The target is a bacterial L-fucose mutarotase.

Target sequence: MLKNIPKNISPALLKILCEMGHGDEIVIGDGNFPGASLNNNVIRYDSSDICDILDSILYLFPLDEYVDSPVALMATGSEYIGSPDIWKSYEGILKKHKFSGKISKIDRFDFYNRAKQAFGIIATGEGKIYANIILKKGVVK

Starting minibinder sequence: GPDLSPEEAAERKRRKKAVYEGAMRELRALRREWLRRGGSPEERERQDRRAFRRFLRAYAAQD

Here is the predicted structure of the unmutated complex.
């Protein structure tokens, strides 16, 4: 349905989202995320605004309802005081899209392992650190 | 259901998780095969629906 597709979703990204099935995961990486070294299926998003592409994806992408946490963030290390500001933006975007489940924070190395197994990785130019996010696809109604 | 003890609730959750994980492994393997061989989208959708129905049945059986 082309009329209702957000303009910032490229044909290549749309193909990936359509090919994904129930339980498949996609990673959206910030500018420091080493997507190409972790996965063969990397789609570039030519913008620094990771919130913009996340919001657009969630218009098309159902989150899995059969797990506690279909959304995962990379846990901060001891060097980071407090929570990254962008995490609050993500909570707002997810709430806008009617998500009420848990957002897990997983260790960096566990995050990398999930990214290796992911269906794909969206590479962005996002300058904020700790902005990486994993989405697990649910069933289209 | 009726009130479950914390232990009974945890065991039910573990069984449901195992059913989910098994179903997702099967679906991912089928999807990789279809992508490798360039299979028909209609065939993929039919197999996905069958796998999902099997999953729902097994998942609900843990209630």
């Amino acid at each position: 349905m082309l009329k209702n597709i957000p303009k910032n979703i490229s044909p290549a990204l749309l193909k990936i989202l359509c090919e994904m099935g129930h339980g498949d995961e996609i990673v959206i990486g910030d500018g420091n995320f080493p997507g190409a070294s972790l996965n063969n299926n990397v789609i570039r998003y030519d913008s620094s605004d990771i919130c913009d592409i996340l919001d657009s994806i969630l218009y098309l992408f159902p989150l899995d309802e059969y797990v506690d946490s279909p959304v995962a963030l990379m846990a901060t290390g001891s060097e980071y005081i407090g929570s990254p500001d962008i995490w609050k933006s993500y909570e707002g975007i997810l709430k806008k899209h009617k998500f009420s489940g848990k957002i897990s924070k997983i260790d960096r190395f566990d995050f990398y392992n999930r990214a290796k197994q992911a269906f794909g990785i969206i590479a962005t130019g996002e300058g904020k650190i700790y902005a990486n996010i994993i989405l697990k696809k649910g069933v289209v109604k | 259901g009726p009130d479950l003890s914390p232990e009974e609730a945890a065991e039910r959750k573990r069984r449901k998780k195992a059913v989910y994980e098994g179903a997702m492994r099967e679906l991912r393997a089928l999807r990789r095969e279809w992508l490798r061989r360039g299979g028909s989208p209609e065939e993929r959708e039919r197999q996905d629906r069958r796998a999902f129905r099997r999953f729902l049945r097994a998942y609900a059986a843990q209630d």

All structures and effects described here are computed rather than measured, with each effect judged by comparing predicted interfaces.

The first mutant, M24L+R44H+Y59V, makes the modelled interaction much weaker than that of the starting design, which serves as the reference until a mutant improves on it. In the reference, binder Met24 lies against target His22 and Gly23, Arg44 hydrogen-bonds to the backbone of target Glu19, and Tyr59 rests on target Tyr66. The mutant cannot be placed reliably, and the loss cannot be assigned to any one swap.

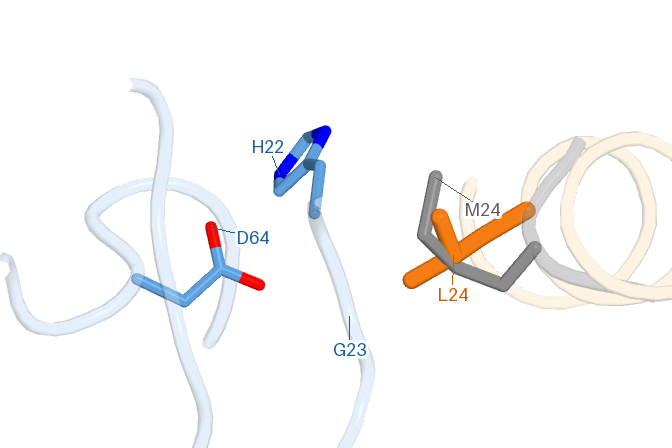
M24L is overlaid on the reference pose near target His22, Gly23 and Asp64, with the old side chain gray, the new one orange and target residues blue. Throughout, dashed lines are the polar contacts of just the one model drawn; the discussion ignores those that don't recur across predictions.

With M24H+F55N, the predicted interaction is also far weaker. Binder Met24 and Phe55 reach target His22 from different helices, and Phe55 also meets target Tyr66. More polar side chains may cover these rings poorly, although the mutant gives no dependable pose in which to check this.

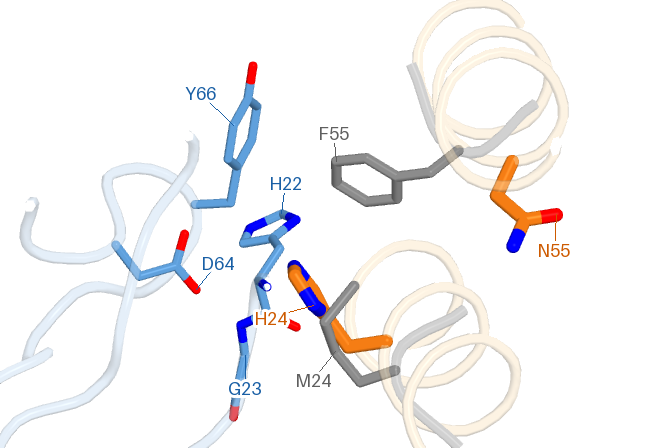
M24H+F55N is superimposed on the reference pose beside target His22, Gly23, Asp64 and Tyr66.

L35R+E45Q strengthens the modelled interaction and becomes the reference. Binder Arg35 gives up the packing of Leu35 against target Glu19 and Phe119, while Gln45 grazes target Cys18, where Glu45 had no lasting contact. Elsewhere, binder Arg44 gains a salt bridge to target Asp24 and packing on target Phe119, although binder Met24 and Arg31 lose packing along target Gly21 to Gly23. The benefit may therefore be indirect, and neither swap can be credited alone.

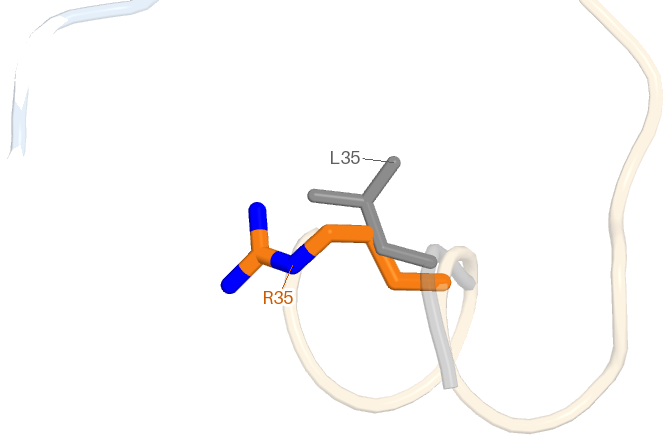
L35R is shown with the previous binder laid onto the new pose, with no target residue close enough to draw.

The single swap R44L weakens the predicted interaction sharply, leaving no reliable pose. Leucine could in principle pack against target Phe119, as binder Arg44 does, but it cannot form the salt bridge to target Asp24. Hydrophobic character alone seems insufficient at this position in this reference.

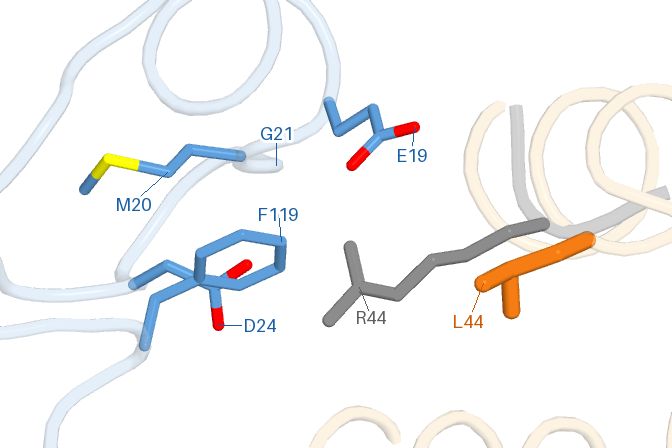
R44L is shown with target Glu19, Met20, Gly21, Asp24 and Phe119.

For Y20F+Q45F+Y59I, the modelled interaction is much weaker. Binder Tyr20 loses the hydroxyl available for its hydrogen bond to target Asp64, position 45 acquires a bulky ring near target Cys18, and position 59 loses the ring that lies on target Tyr66. Any of these could matter, and the mutant's placement is too uncertain to separate them.

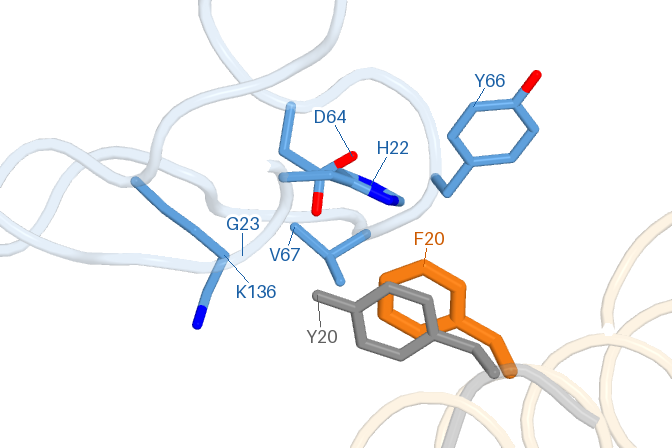
Y20F is overlaid on the reference pose among target His22, Gly23, Asp64, Tyr66, Val67 and Lys136.

A large drop in predicted strength follows L27V+F55Y. In the reference, binder Leu27 only brushes target His22, whereas Phe55 sits against target His22 and Tyr66. An added hydroxyl may be hard to accommodate there, and valine is less favorable in a helix than leucine. Both explanations are tentative without a trustworthy pose.

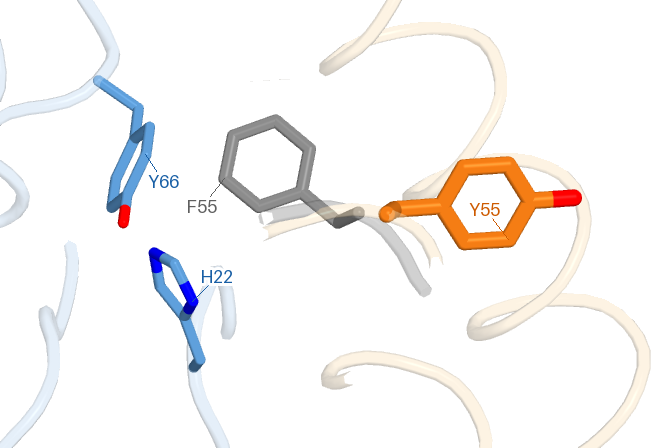
F55Y is shown beside target His22 and Tyr66.

R31K+L56I leaves the modelled interaction far weaker, with no settled binding mode. Binder Arg31 both pairs with target Asp24 and hydrogen-bonds to the backbone of target His22. Lysine keeps the charge but lacks the broad guanidinium group that probably helps serve both partners. Binder Leu56 only skims target Tyr66, though its swap may also contribute.

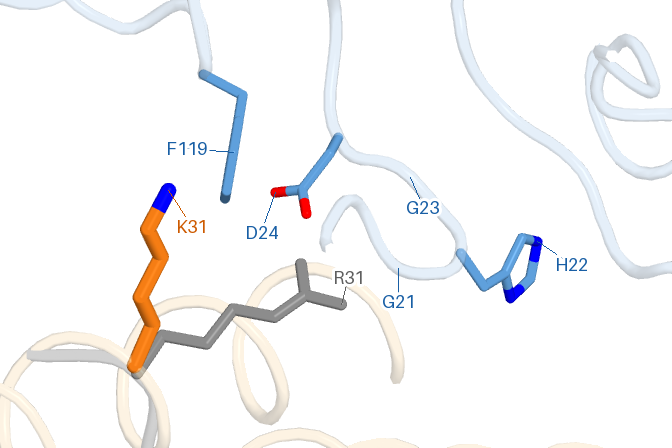
R31K is laid onto the reference pose near target Gly21, His22, Gly23, Asp24 and Phe119.

On its own, R44Q greatly weakens the predicted interaction, and the binder cannot be positioned with confidence. Glutamine can donate hydrogen bonds, but it is shorter than arginine and offers no charge to target Asp24. Together with R44L, this suggests that the current reference leans on the contacts of binder Arg44 with target Asp24 and Phe119.

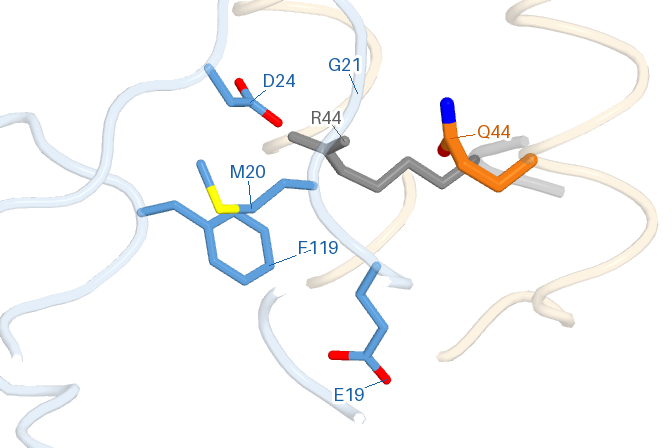
R44Q is shown with target Glu19, Met20, Gly21, Asp24 and Phe119.

The modelled interaction also becomes much weaker with R49L. Binder Arg49, in the second helix, has no persistent contact with the target, yet the mutant lacks a reliable pose. The contacts do not explain this result.

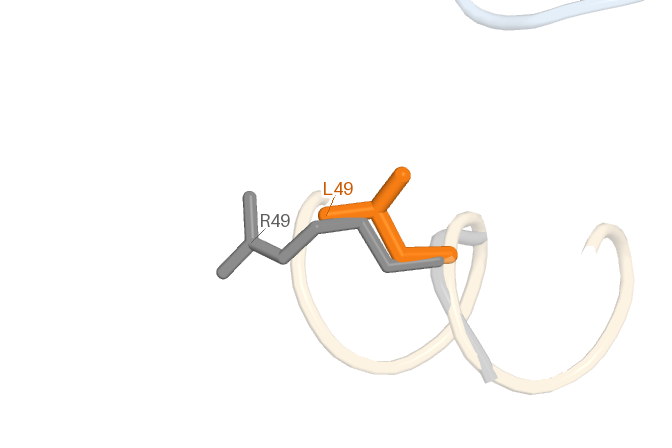
R49L is overlaid on the reference pose, with no target residue near enough to draw.

Y20F+D48Q gives a far weaker predicted interaction and an uncertain placement. Phenylalanine could preserve the packing of binder Tyr20 on target Tyr66 and Val67, but not its hydrogen bond to target Asp64. Binder Asp48 makes only marginal contact with target Gly21. This second loss involving Y20F points to a role for the hydroxyl, although neither mutant isolates it.

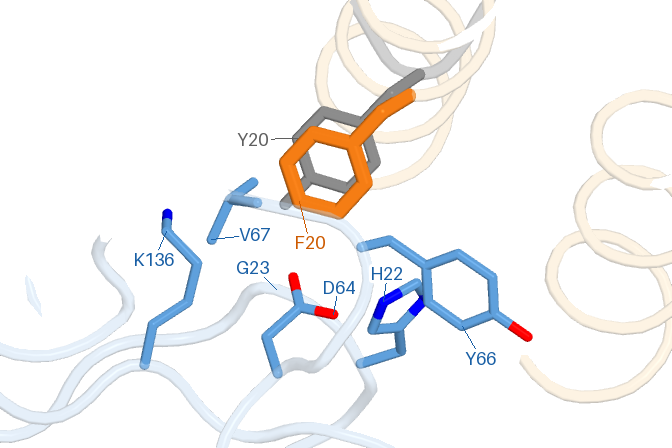
Y20F is superimposed on the reference pose with target His22, Gly23, Asp64, Tyr66, Val67 and Lys136.

With P41L+R44Y+F52H, the modelled interaction gets stronger, and all three swaps are carried forward. Binder His52 hydrogen-bonds to target His22 and packs against it, but gives up the contacts of Phe52 with target Tyr66 and Val139. Neither Leu41 nor Tyr44 of the binder holds a steady contact, so the salt bridge from position 44 is dispensable in this combination. Meanwhile, binder Met24, Arg31 and Arg35 gain packing on target His22, Gly21 and Phe119, respectively, which may compensate.

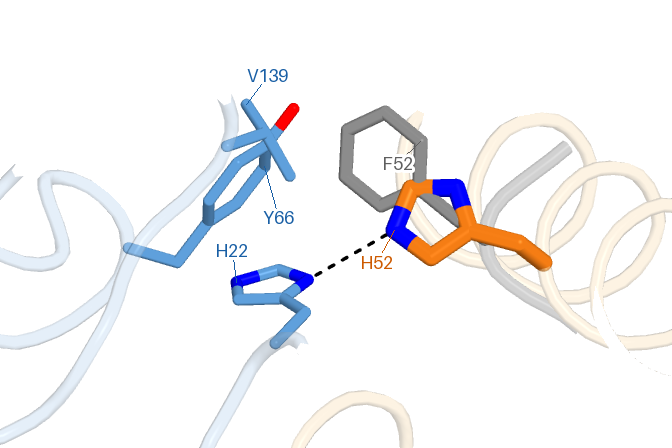
F52H is shown with target His22, Tyr66 and Val139.

L27G strengthens the predicted interaction further and sets a new reference. Neither leucine nor glycine at this first-helix position makes a lasting target contact. Binder Tyr44 gains a hydrogen bond to the backbone of target Glu19, while binder His52 loses its bond to target His22. Removing the side chain may let the helices settle differently, but no direct contact accounts for the gain.

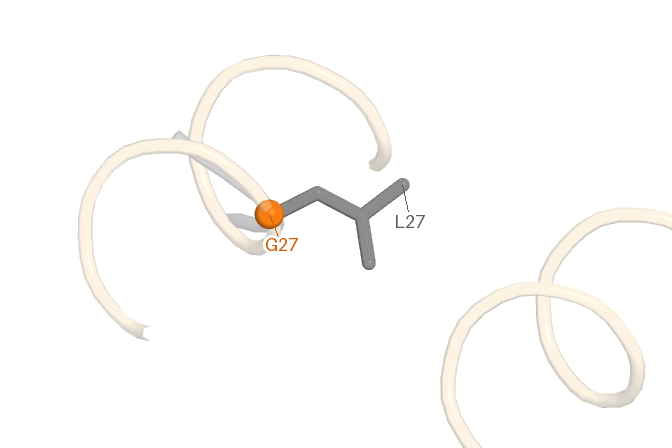
L27G is shown with no target residue within drawing distance.

E8Q+R50A+H52F makes the modelled interaction weaker and is not kept. Binder His52 rests on target Val139, whereas Phe52 also reaches target His22 and Tyr66, and binder Leu56 gains packing on that same tyrosine. Binder positions 8 and 50 have no steady target contact before or after. The added packing does not explain the decline, which might instead reflect the two charges removed.

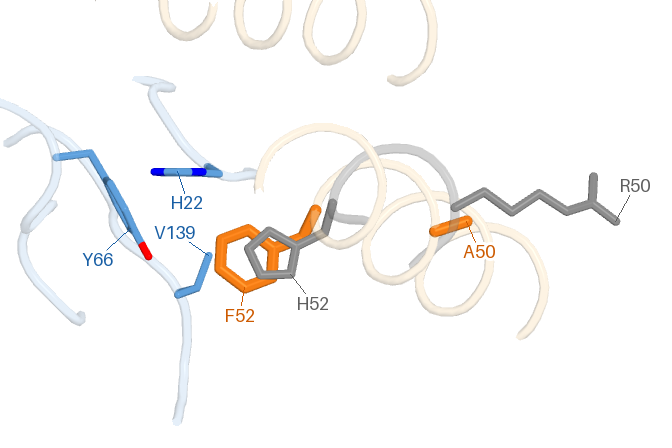
H52F+R50A is shown with target His22, Tyr66 and Val139.

A stronger predicted interaction results from R28A+R35L+Y44Q+H52F, which becomes the reference. Binder Leu35 packs against target Glu19 as well as Phe119, and binder Phe52 again spans target His22, Tyr66 and Val139. Binder Gln44 keeps the backbone hydrogen bond to target Glu19 but not the one Tyr44 makes to target Met20, while position 28 still only grazes target Asp24. Binder Leu41 and Leu56 also settle onto target Cys18 and Tyr66, respectively.

Broader hydrophobic packing plausibly underlies the gain, though no swap is isolated. Both Gln44 and the restored Phe52 appear in earlier, weaker mutants, so their value seems to depend on the rest of the binder.

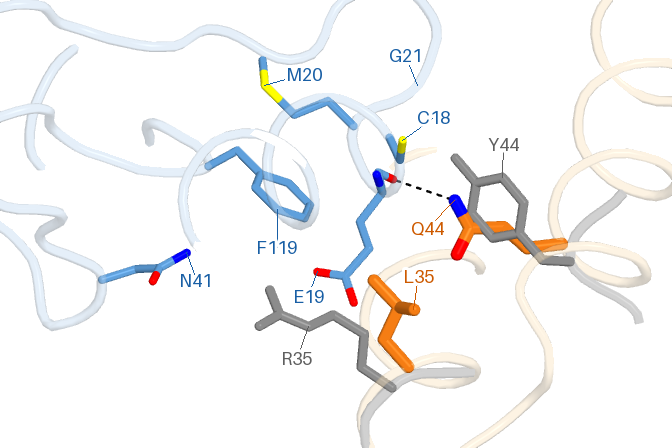
R35L+Y44Q is shown with target Cys18, Glu19, Met20, Gly21, Asn41 and Phe119.

M24K+R31H+D48Q+Y59A weakens the modelled interaction severely, and no credible pose remains. The swaps put a charge where binder Met24 meets target His22 and Gly23, replace the arginine paired with target Asp24, and strip a ring from beside target Tyr66. They also neutralize binder Asp48, near target Gly21. With so much altered, the cause cannot be narrowed down.

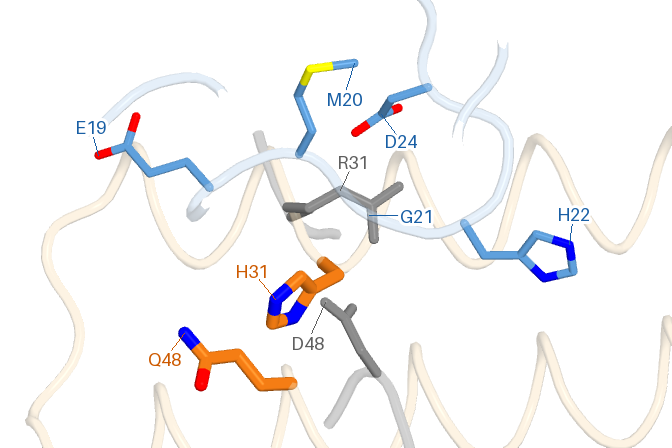
R31H+D48Q is overlaid on the reference pose near target Glu19, Met20, Gly21, His22 and Asp24.

The predicted interaction is likewise far weaker for Y20S+M24I+L35F+F52K, which changes four of the binder's packing residues. Serine is probably too short to replace Tyr20 against target Asp64, Tyr66 and Val67, and lysine brings a charge to the patch around target Val139. The other two swaps reshape the side chains facing target His22 and Phe119. No reliable pose shows which change matters most.

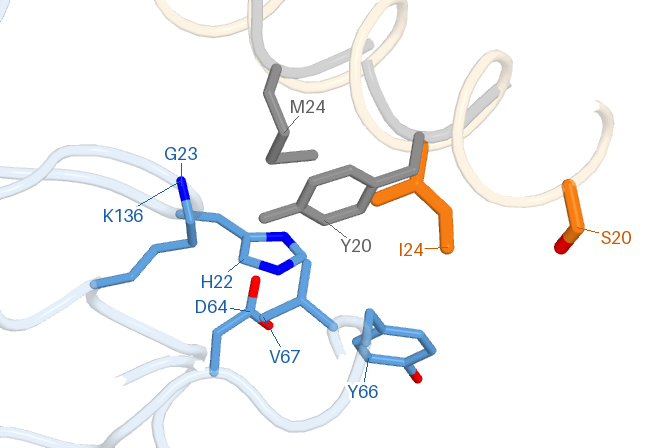
Y20S+M24I is laid onto the reference pose with target His22, Gly23, Asp64, Tyr66, Val67 and Lys136.

With L41Q+Q44R+D48L, the modelled interaction gets weaker. Binder position 41 trades packing on target Cys18 for a hydrogen bond and packing with target Glu19, Arg44 adds a salt bridge to target Asp24, and Leu48 lies against target Gly21. The pose shifts, bringing binder Tyr20, Arg31 and Trp34 onto target His22, Phe119 and Glu19, respectively. However, Arg31 loses its hold on target Gly21 and Asp24, and binder Leu35 leaves target Glu19. The new contacts appear not to repay those they displace.

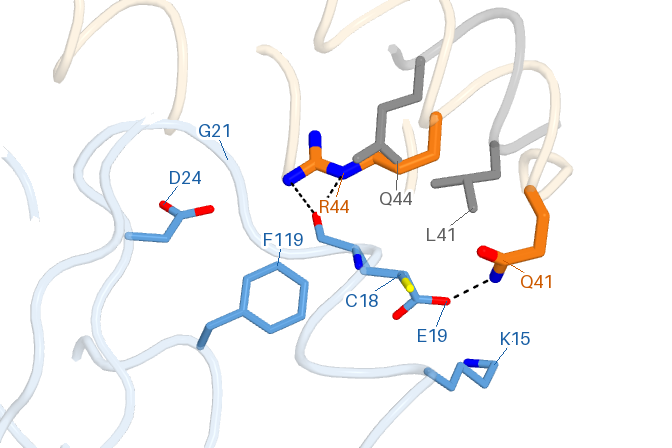
Q44R+L41Q is shown with target Lys15, Cys18, Glu19, Gly21, Asp24 and Phe119.

L35R+R37A leaves the predicted interaction essentially unchanged, and the reference stands. Binder Arg35 keeps the packing on target Phe119 but not that on target Glu19, and binder position 37 has no lasting contact in either form. The long aliphatic stem of arginine may substitute for leucine here.

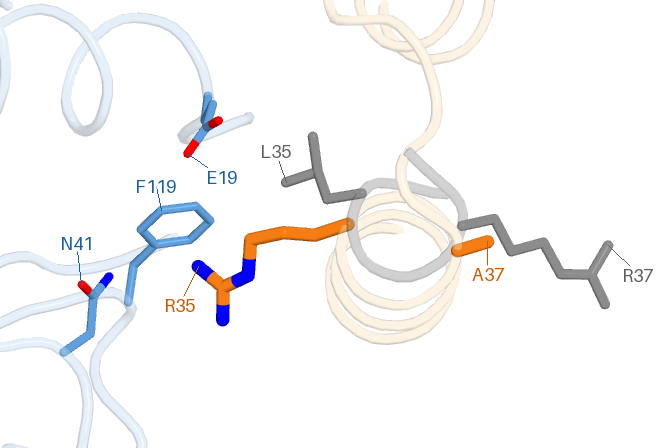
L35R+R37A is shown with target Glu19, Asn41 and Phe119.

The best design overall is the reference established by R28A+R35L+Y44Q+H52F. Because binder Leu35 and Phe52 are restored, it differs from the start by L27G+R28A+P41L+R44Q+E45Q. Its modelled interaction is much stronger than that of the starting design, and its interface is predicted with confidence.

Final minibinder sequence: GPDLSPEEAAERKRRKKAVYEGAMREGAALRREWLRRGGSLEEQQRQDRRAFRRFLRAYAAQD

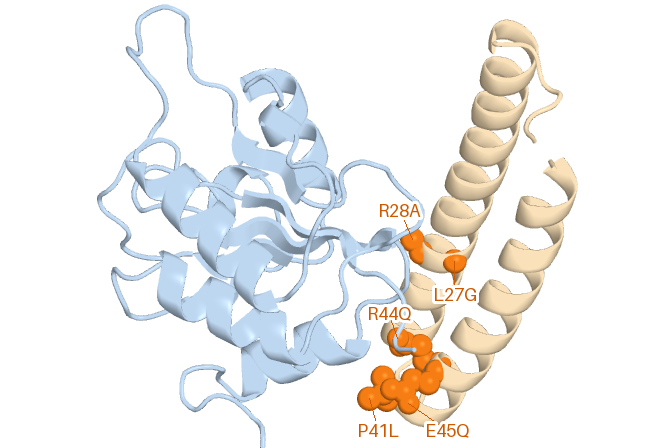
The whole final complex is shown with the target pale blue, the binder pale orange and the side chains that differ from the start as orange spheres.

The predictions favor a binder that covers the target's loop residues His22 and Tyr66 with aromatic and hydrophobic side chains. Binder Phe52 and Phe55 contact both, Met24 adds to the cover on the histidine, and Leu56 and Tyr59 add to that on the tyrosine. Histidine is also accommodated at binder position 52. Polar anchors surround this packing: binder Tyr20 hydrogen-bonds to target Asp64, Arg31 pairs with target Asp24, and Lys13, which is never varied, pairs with target Asp68.

Near target Cys18, Glu19 and Phe119, the predictions allow more choice. Binder position 35 accepts leucine or arginine, and Leu41 supplies further packing. Position 44 appears to suit a hydrogen-bond donor, with the choice among arginine, tyrosine and glutamine depending on the surrounding sequence. Elsewhere in the binder, glycine is preferred to leucine at position 27 in the one direct comparison.

The predictions argue against leucine at binder positions 44 and 49, and against added contacts that pull Arg31 away from target Asp24. They also favor leaving binder Tyr20, Met24, Arg31, Phe55 and Tyr59 intact. Every mutant that alters one of these, even conservatively, has a much weaker modelled interaction, although each such swap is tested only alongside others.